# Designing a nanobody against a DinB family protein from Bacillaceae

Target sequence: MKTLDLLLESSKQLISEVKKLNDEEINEKPAPDKWSIAQVCHHLYLSEDLFTKSIVNGLNGKEYESVSHKPIHLASDRSQKFESPEIAKPSEDPLNVEIILKFLSQSRENLLNVLRTINDRSILSKRAANHPAFGELSLEQWIELLYLHEQRHIEQIKDIKLSKSY

Starting nanobody, numbered sequentially along the chain: QVQLQESGGGLVQAGGSLRLSCAASGRTDDIPNMGWFRQAPGTEREFVAAIVLRIDVPYYADSVKGRFTISIDKAKNTVYLQMNSLKPEDTAVYYCAADELDDDGEIEDYWGQGTQVTVSS

In silico complex, binder last:
């Protein structure tokens, strides 16, 4: 499954951006109203657990004959509006880099454990869960959306790191 | 260094019910998932049910949906599998399983000794 391979590669990329930083570096905000790297990571693992919950809800739900394909890669501004619900808002308290890396690994493993239980991969296109911005979104697209969300935040982390270098 | 102890297996007639328990002990602080697998003679071990502990989300194999319910008592670090409407094909050794992230972020799998469930026709 190509999307699963992309998620695994994306996880390695995210970890590599963060693992060599110390606690002071990850908690430094680039501006008073901007997230630190630690806050971006906190948002990421909170969000992934919400994606996992939605995917499980869809797996337990009804099958459709078809689920309409949504333009998730073209609607990034709508996705950004969704990214900061109160339950995915990061803490304002400083975070330890070891704890961040542990929780990022844990949220990814939670999702992967669910996905490994799926014997018939065709159900990913036939089951869906409601997304606030897209309506009924197939589970296949839920997984794609998670990848896109993670990639956007990896670029945000890279931008923060570059701003400190120069 | 998690230890898992299953109980509740036995012999039951088709259509009956059993409740399995799995108590976790040792260093249980970092267990993200607990669940149940089963193995009948001459087959590979197969997934039955599990729960994502951090978000309290159960999930099931299609073969048991609607008949089996997984739950947790977090105070006792104990996971339960309520098995209703049992069929002869549910006959297997049921294993409790957990995974854990160690201090290095690697996944460690822990398994119980197994408990026999036998469903007679």
């Amino acid at each position: 499954m190509k999307t699963l391979d992309l998620l695994l590669e994306s996880s390695k990329q995210l970890i590599s951006e963060v693992k060599k930083l110390n606690d002071e570096e990850i908690n430094e905000k680039p501006a008073p109203d901007k997230w630190s790297i630690a806050q971006v990571c906190h948002h990421l693992y909170l969000s992934e657990d919400l994606f996992t919950k939605s995917i499980v809800n869809g797996l337990n739900g009804k099958e459709y004959e078809s689920v309409s394909h949504k333009p998730i890669h073209l609607a990034s501004d709508r996705s950004q509006k969704f990214e900061s619900p109160e339950i995915a808002k990061p803490s304002e308290d400083p975070l330890n880099v070891e704890i961040i890396l542990k929780f990022l690994s844990q949220s990814r493993e939670n999702l992967l454990n669910v996905l490994r239980t799926i014997n018939d991969r065709s159900i990913l296109s036939k089951r869906a869960a409601n997304h606030p911005a897209f309506g009924e979104l197939s589970l296949e697209q839920w997984i794609e959306l998670l990848y896109l969300h993670e990639q956007r935040h990896i670029e945000q982390i890279k931008d923060i790191k570059l701003s400190k270098s120069y | 260094q998690v230890q898992l102890q299953e109980s509740g297996g036995g012999l039951v007639q088709a259509g009956g019910s059993l409740r399995l328990s799995c108590a976790a002990s040792g260093r249980t602080d970092d267990i993200p998932n607990m669940g149940w697998f089963r193995q009948a003679p001459g087959t590979e071990r197969e997934f039955v049910a599990a729960i994502v502990l951090r978000i309290d989300v159960p999930y099931y194999a299609d073969s048991v949906k609607g008949r089996f319910t997984i739950s947790i008592d977090k105070a006792k670090n104990t996971v339960y599998l309520q098995m209703n409407s049992l069929k002869p094909e549910d006959t297997a050794v049921y294993y409790c399983a957990a995974d854990e992230l160690d201090d290095d972020g690697e996944i460690e799998d822990y398994w119980g000794q197994g408990t026999q469930v036998t469903v007679s026709s």

All structures and binding outcomes here are computed predictions, and none has been measured.

## Trial 1: Tyr59 to Leu

Q: Does replacing the binder's Tyr59 with Leu affect binding?

A: It seems to: predicted binding weakens sharply. Tyr59, in CDR2, rests against the target's Asn113, Val114 and Thr117. With Leu, the binder cannot be placed reliably, which suggests that the smaller side chain is a poor substitute for the broad ring. The starting design remains the parent sequence.

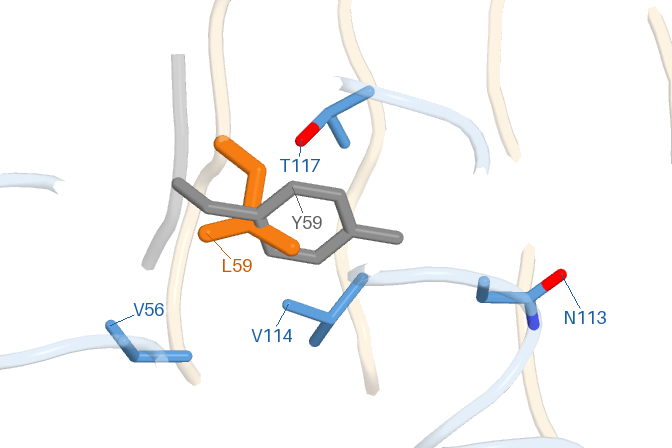
Tyr59 to Leu near target Val56, Asn113, Val114 and Thr117, with the old side chain gray, the new one orange and target residues blue. These views use one predicted model apiece and draw its polar contacts as dashes; the discussion ignores those that don't recur across predictions.

## Trial 2: Arg54 to Thr and Ile107 to Pro

Q: Would Arg54 to Thr with Ile107 to Pro tighten or loosen the binder's grip?

A: Tighten it considerably, the prediction says. In CDR2, Arg54 forms a salt bridge with target Asp49 and a hydrogen bond to Gln106, while the shorter Thr bonds to target Asn110 instead. In CDR3, Pro107 touches target Glu109 as Ile did. The binder's Leu101 now meets Glu109 too, and its framework Asp62 gains a salt bridge with target Arg127.

The binder may be seated better overall, though neither replacement can take sole credit. Both enter the parent sequence.

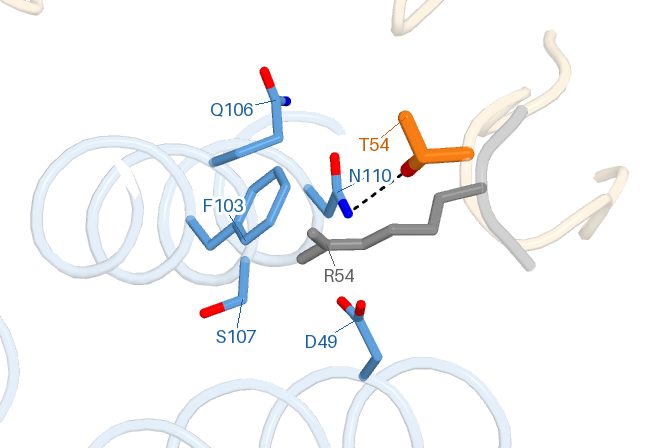
Arg54 to Thr beside target Asp49, Gln106 and Asn110.

## Trial 3: Asn33 to Lys and Tyr59 to Phe

Q: Do Asn33 to Lys and Tyr59 to Phe give the binder better affinity than the parent sequence has?

A: No, predicted affinity is much poorer. Asn33, in CDR1, lies against target Asn113, as does Tyr59. Lys adds length and charge, and Phe removes a hydroxyl, but no dependable complex emerges to show which matters. Neither is kept.

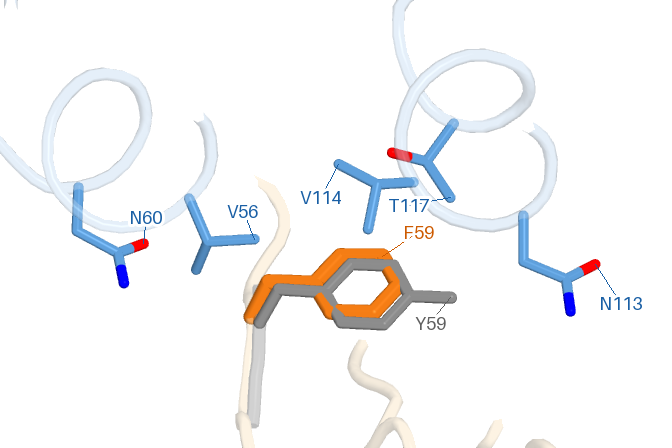
Tyr59 to Phe among target Val56, Asn113, Val114 and Thr117.

## Trial 4: Asp99 to Arg

Q: Does Asp99 to Arg in the binder reduce binding?

A: No, it increases predicted binding. Asp99, in CDR3, holds a negative charge close to the target's negative Glu109. Arg turns that pairing into a salt bridge and preserves the hydrogen bond to target Asn113. It also approaches the target's positive Arg116, but the trade appears worthwhile. Arg99 joins the parent sequence.

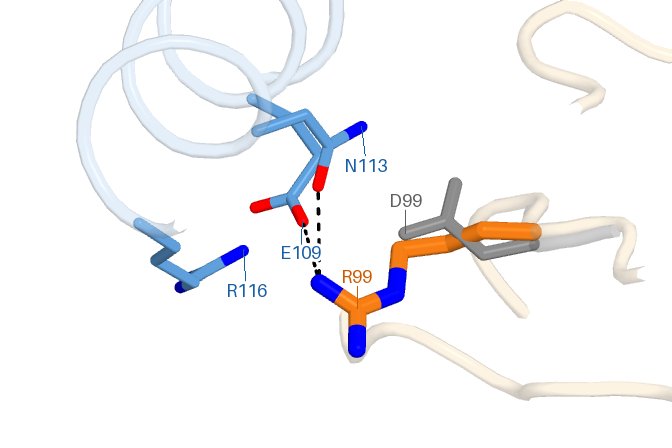
Asp99 to Arg with target Glu109, Asn113 and Arg116.

## Trial 5: Tyr59 to Trp and Leu101 to Ser

Q: Would Tyr59 to Trp with Leu101 to Ser strengthen the binder's grip?

A: No, the modelled grip weakens. Trp covers target Asn113, Val114 and Thr117 and hydrogen bonds to the last, but loses Tyr's contact with Val56. Ser101 gives up Leu's contacts with target Ser105 and Glu109, and the binder's Arg99 loses its bond to Asn113. The cost may lie in CDR3, although Trp could contribute. Both replacements are dropped.

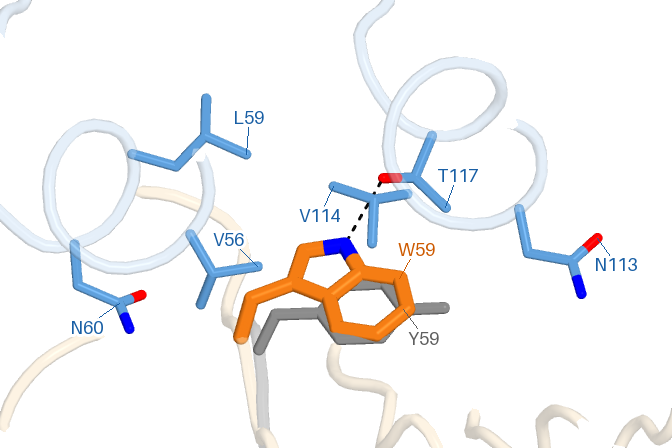
Tyr59 to Trp near target Val56, Asn113, Val114 and Thr117.

## Trial 6: Val52 to Leu

Q: Is Val52 to Leu expected to increase the binder's affinity?

A: Yes, an increase is expected. Both side chains at this CDR2 position lean on target Asn110. With Leu, the binder's Thr54 gains contact with target Gln106 and its Tyr59 with target Asn113, while its Ile55 leaves target Thr52. The extra carbon may help the loop settle against the helices. Leu52 is carried forward.

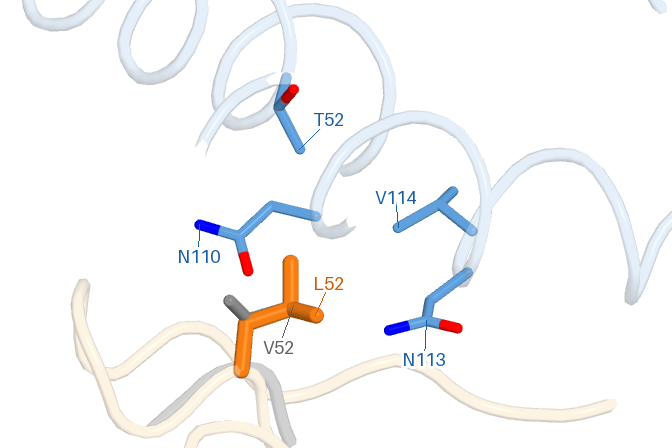
Val52 to Leu beside target Thr52, Asn110, Asn113 and Val114.

## Trial 7: Leu52 to Asn and Leu101 to Lys

Q: Do Leu52 to Asn and Leu101 to Lys affect how the nanobody binds?

A: They seem to: computed binding weakens greatly. Asn52 adds a hydrogen bond to target Asn110, and Lys101 bonds to target Ser105 and forms a salt bridge with Glu109. Meanwhile, the binder's Arg99 loses its bond to target Asn113. Polar groups must shed water to enter an interface, so the new bonds may not repay the loss of two leucines. The parent sequence stands.

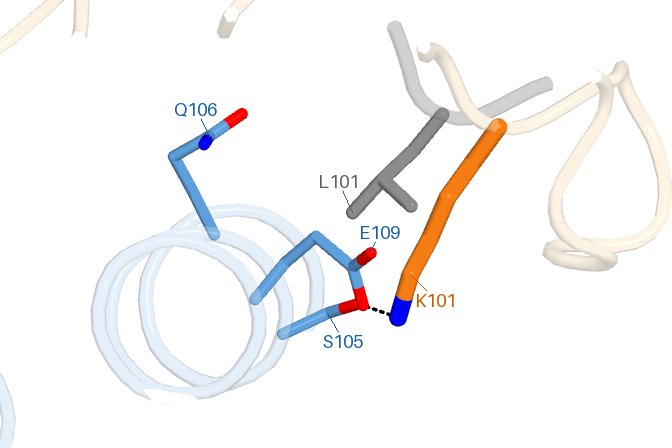
Leu101 to Lys with target Ser105, Gln106 and Glu109.

## Trial 8: Leu52 to Ile and Ile55 to Tyr

Q: Would Leu52 to Ile with Ile55 to Tyr tighten or loosen the binder's hold?

A: Loosen it markedly, by prediction. Ile52 still meets target Asn110, and Tyr55 still meets Asp49 and Lys53. However, the binder's Thr54 loses contact with target Gln106, and its Tyr59 with target Val56. Altered branching or added bulk may shift CDR2. Neither replacement is retained.

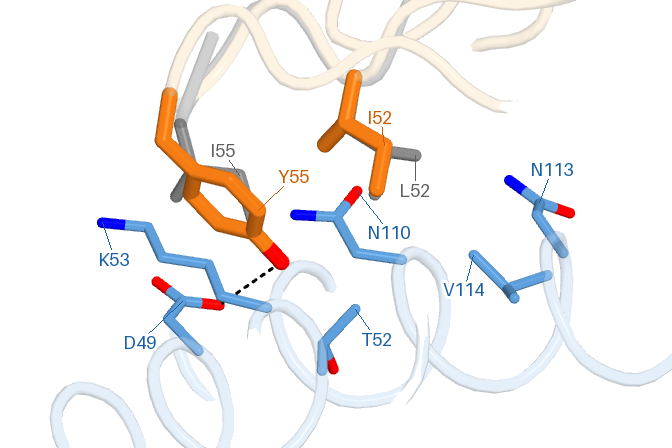
Ile55 to Tyr and Leu52 to Ile near target Asp49, Lys53 and Asn110.

## Trial 9: Leu52 to Arg and Tyr59 to Phe

Q: Do Leu52 to Arg and Tyr59 to Phe give the binder better affinity than the parent sequence?

A: No, far poorer affinity is predicted. The binder's placement is too uncertain to read contacts from. A long, charged Arg may fit badly where Leu meets target Asn110, but its effect cannot be separated from losing Tyr59's hydroxyl. The pair is discarded.

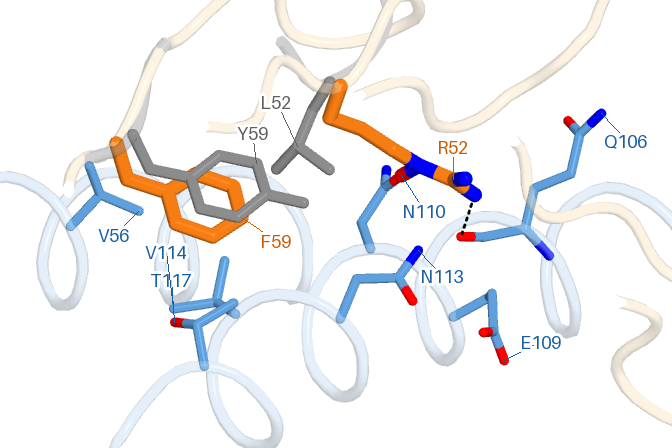
Tyr59 to Phe and Leu52 to Arg with target Val56, Asn110, Asn113 and Thr117.

## Trial 10: Pro32 to Ile and Pro58 to Ala

Q: Do Pro32 to Ile and Pro58 to Ala in the binder reduce binding?

A: No, predicted binding holds. In CDR1, Ile32 keeps Pro's contact with target Gln106 and also reaches Glu109. In CDR2, Ala58 only grazes target Val56, as Pro did. The binder's Arg99 and Leu101 pick up contacts too, with no evident benefit. The parent sequence is unchanged.

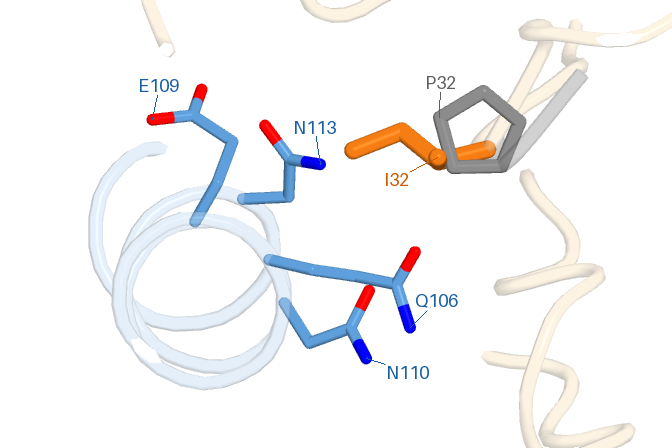
Pro32 to Ile beside target Gln106, Glu109, Asn110 and Asn113.

## Trial 11: Tyr59 to Ala

Q: Would Tyr59 to Ala strengthen the binder's grip?

A: No, it severely weakens the predicted grip. Tyr spans target Val56, Asn113, Val114 and Thr117, and with Ala no trustworthy bound arrangement is found. A lone methyl group presumably leaves most of that patch uncovered. Tyr59 stays.

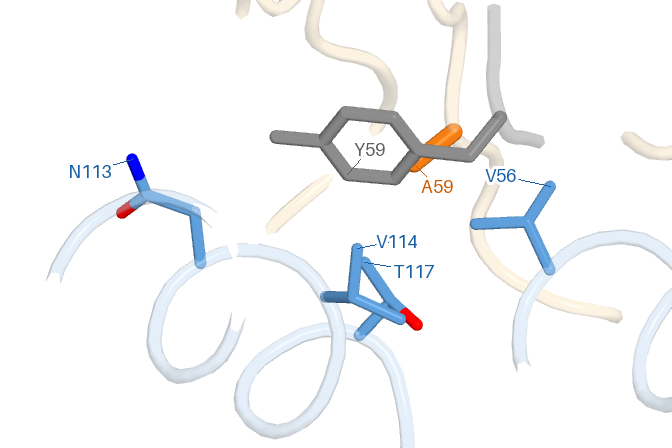
Tyr59 to Ala near target Val56, Asn113, Val114 and Thr117.

## Trial 12: Thr54 to His and Tyr59 to Leu

Q: Are Thr54 to His and Tyr59 to Leu expected to increase the binder's affinity?

A: No, a large decrease is expected. His54 merely brushes target Asn110, losing Thr's hydrogen bond there and its contact with Gln106. The binder's Leu59 reaches target Asn113, Val114 and Thr117 but misses Val56. The salt bridge from binder Asp62 to target Arg127 also disappears. Either replacement could be responsible, though Leu was already costly alone, and neither is kept.

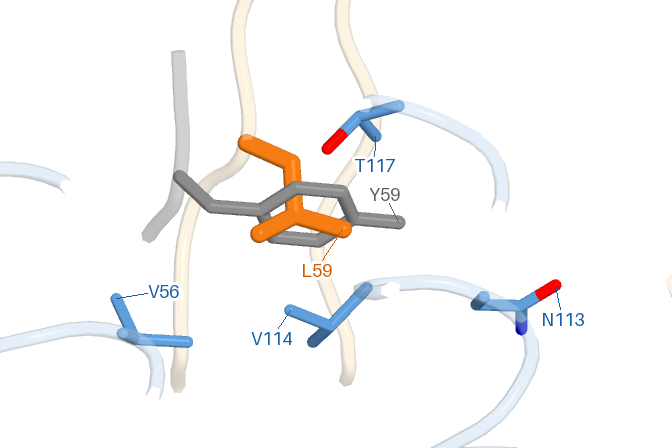
Tyr59 to Leu among target Val56, Asn113, Val114 and Thr117.

## Trial 13: Pro32 to Asp and Ile55 to Tyr

Q: Do Pro32 to Asp and Ile55 to Tyr change how the nanobody binds?

A: Apparently so: predicted binding falls steeply. Asp32 gains hydrogen bonds to target Gln106 and Asn113, and Tyr55 to target Asp49 and Asn110. Yet the binder's Thr54, Val57 and Tyr59 part from target Gln106, Lys53 and Val56, respectively. The new bonds may come at the expense of CDR2's close fit. The parent sequence remains.

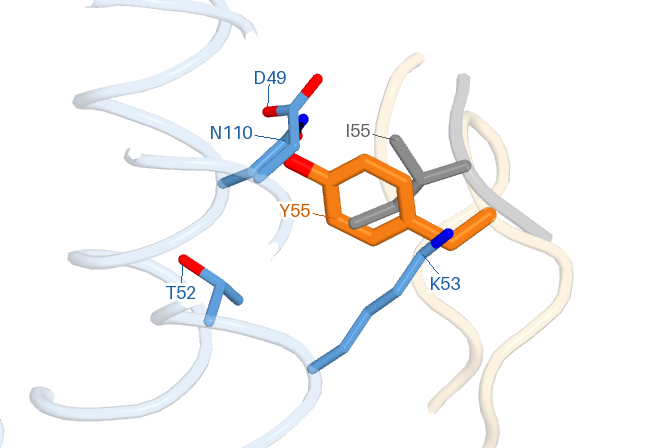
Ile55 to Tyr with target Asp49, Thr52, Lys53 and Asn110.

## Trial 14: Leu52 to Pro

Q: Would Leu52 to Pro tighten or loosen the binder's grip?

A: Loosen it greatly, in the model. Unlike Leu against target Asn110, Pro finds no consistent partner. The binder's Thr54 also slips from target Gln106, and its Tyr59 from target Asn113. Pro is short and restricts the backbone, so it may both leave a gap and distort the loop. Leu52 stays.

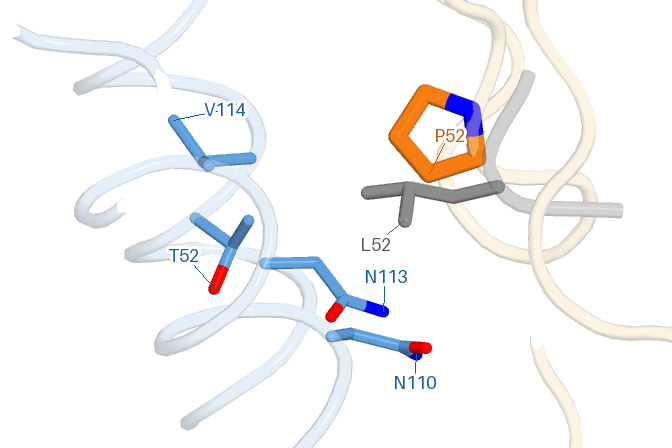
Leu52 to Pro beside target Thr52, Asn110, Asn113 and Val114.

## Trial 15: Ile55 to Pro and Tyr59 to His

Q: Do Ile55 to Pro and Tyr59 to His give the binder better affinity than the parent sequence?

A: No, computed affinity is much poorer. No clear binding position is found. Pro could bend CDR2 where Ile meets target Asp49 and Lys53, while His offers a smaller, more polar ring to target Val56 and Val114. Either might explain the loss, and both are set aside.

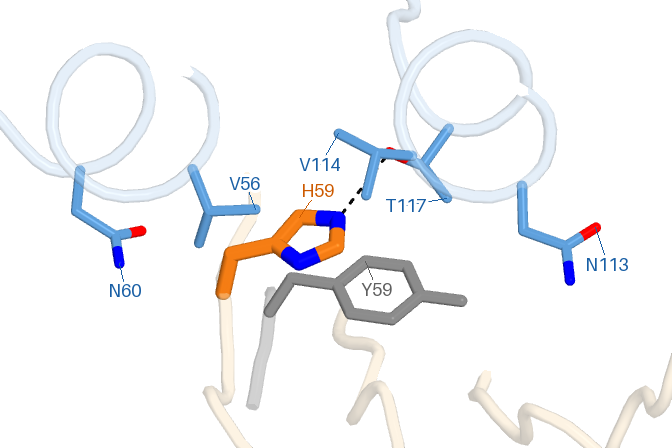
Tyr59 to His near target Val56, Asn113, Val114 and Thr117.

## Trial 16: Pro32 to Ile and Asn33 to Thr

Q: Do Pro32 to Ile and Asn33 to Thr in the binder reduce binding?

A: No, binding is predicted to stay about level. Ile32 again adds contact with target Glu109, and Thr33 hydrogen bonds to target Asn113, which Asn33 only skims. Other contacts form too, but the binder's Thr54 leaves target Gln106, so gains and losses may cancel. The parent sequence is retained.

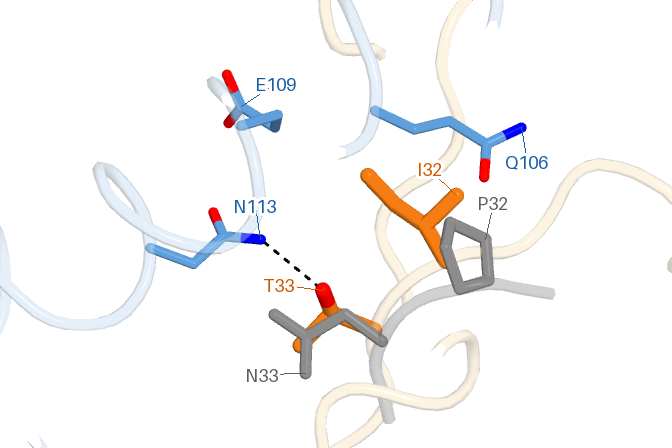
Pro32 to Ile and Asn33 to Thr with target Gln106, Glu109 and Asn113.

## Trial 17: Ile55 to Phe and Leu101 to Ile

Q: Would Ile55 to Phe with Leu101 to Ile strengthen the binder's grip?

A: No, the predicted grip is far weaker. Phe55 retains contact with target Asp49 and Lys53, and Ile101 with target Ser105 and Glu109. The binder's Thr54 and Tyr59 lose touch with target Gln106 and Asn113, respectively, and its Arg27 nears the similarly charged target Lys102. These modest shifts do not fully explain so large a drop. Neither replacement is adopted.

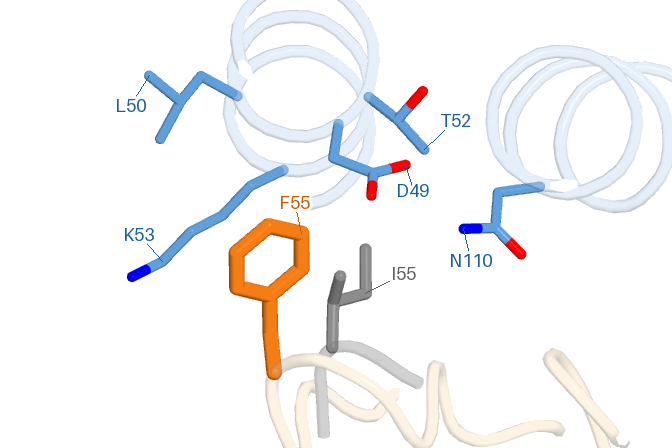
Ile55 to Phe beside target Asp49, Thr52, Lys53 and Asn110.

## The resulting design

The best design is that of trial 6, combining Val52 to Leu, Arg54 to Thr, Asp99 to Arg and Ile107 to Pro. Its interface is modelled with confidence, and it is predicted to bind far better than the starting nanobody.

Final sequence: QVQLQESGGGLVQAGGSLRLSCAASGRTDDIPNMGWFRQAPGTEREFVAAILLTIDVPYYADSVKGRFTISIDKAKNTVYLQMNSLKPEDTAVYYCAARELDDDGEPEDYWGQGTQVTVSS

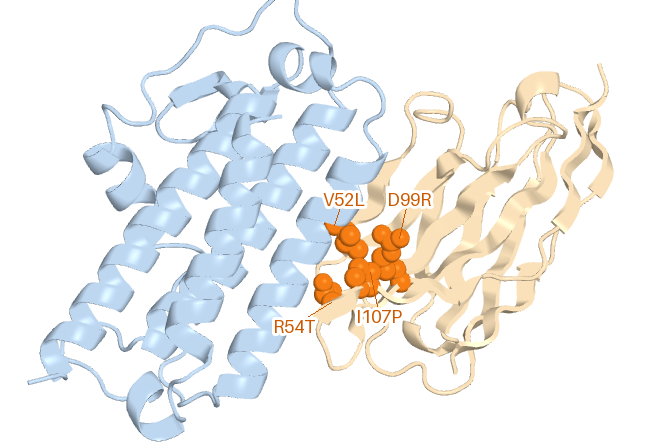
The whole final complex, with the target pale blue, the binder pale orange and the side chains that differ from the start as orange spheres.

## What this target wants from a binder

The predictions favor a close fit between CDR2 and the target's helices. The binder's Tyr59 lays a broad ring across target Val56, Asn113, Val114 and Thr117. At binder position 52, Leu suits the space by target Asn110 better than Val or Pro, and the small, polar Thr54 hydrogen bonds to that same residue. The aliphatic Ile55 and Val57 together cover target Asp49, Lys53 and Val56.

In CDR3, the predictions prefer Arg to Asp at position 99, near target Glu109 and Asn113. Its salt bridge is absent from the final model, so removing repulsion may be part of the benefit. Leu101 supplies a nonpolar surface against target Ser105 and Glu109. The framework helps as well, with Phe47 against target Thr117, Asp62 paired with target Arg127, and Lys65 bonded to the backbone of target Leu59. CDR1 has some latitude, accepting Ile32 and Thr33 without a predicted gain.

The clearest things to avoid in the binder are Leu or Ala at 59 and Pro at 52, each predicted to be very costly alone. Aromatic rings at 55 and polar side chains at 52 or 101 also fare poorly, though they appear only in paired replacements. Overall, the predictions favor preserving CDR2's fit over adding hydrogen bonds that disturb it.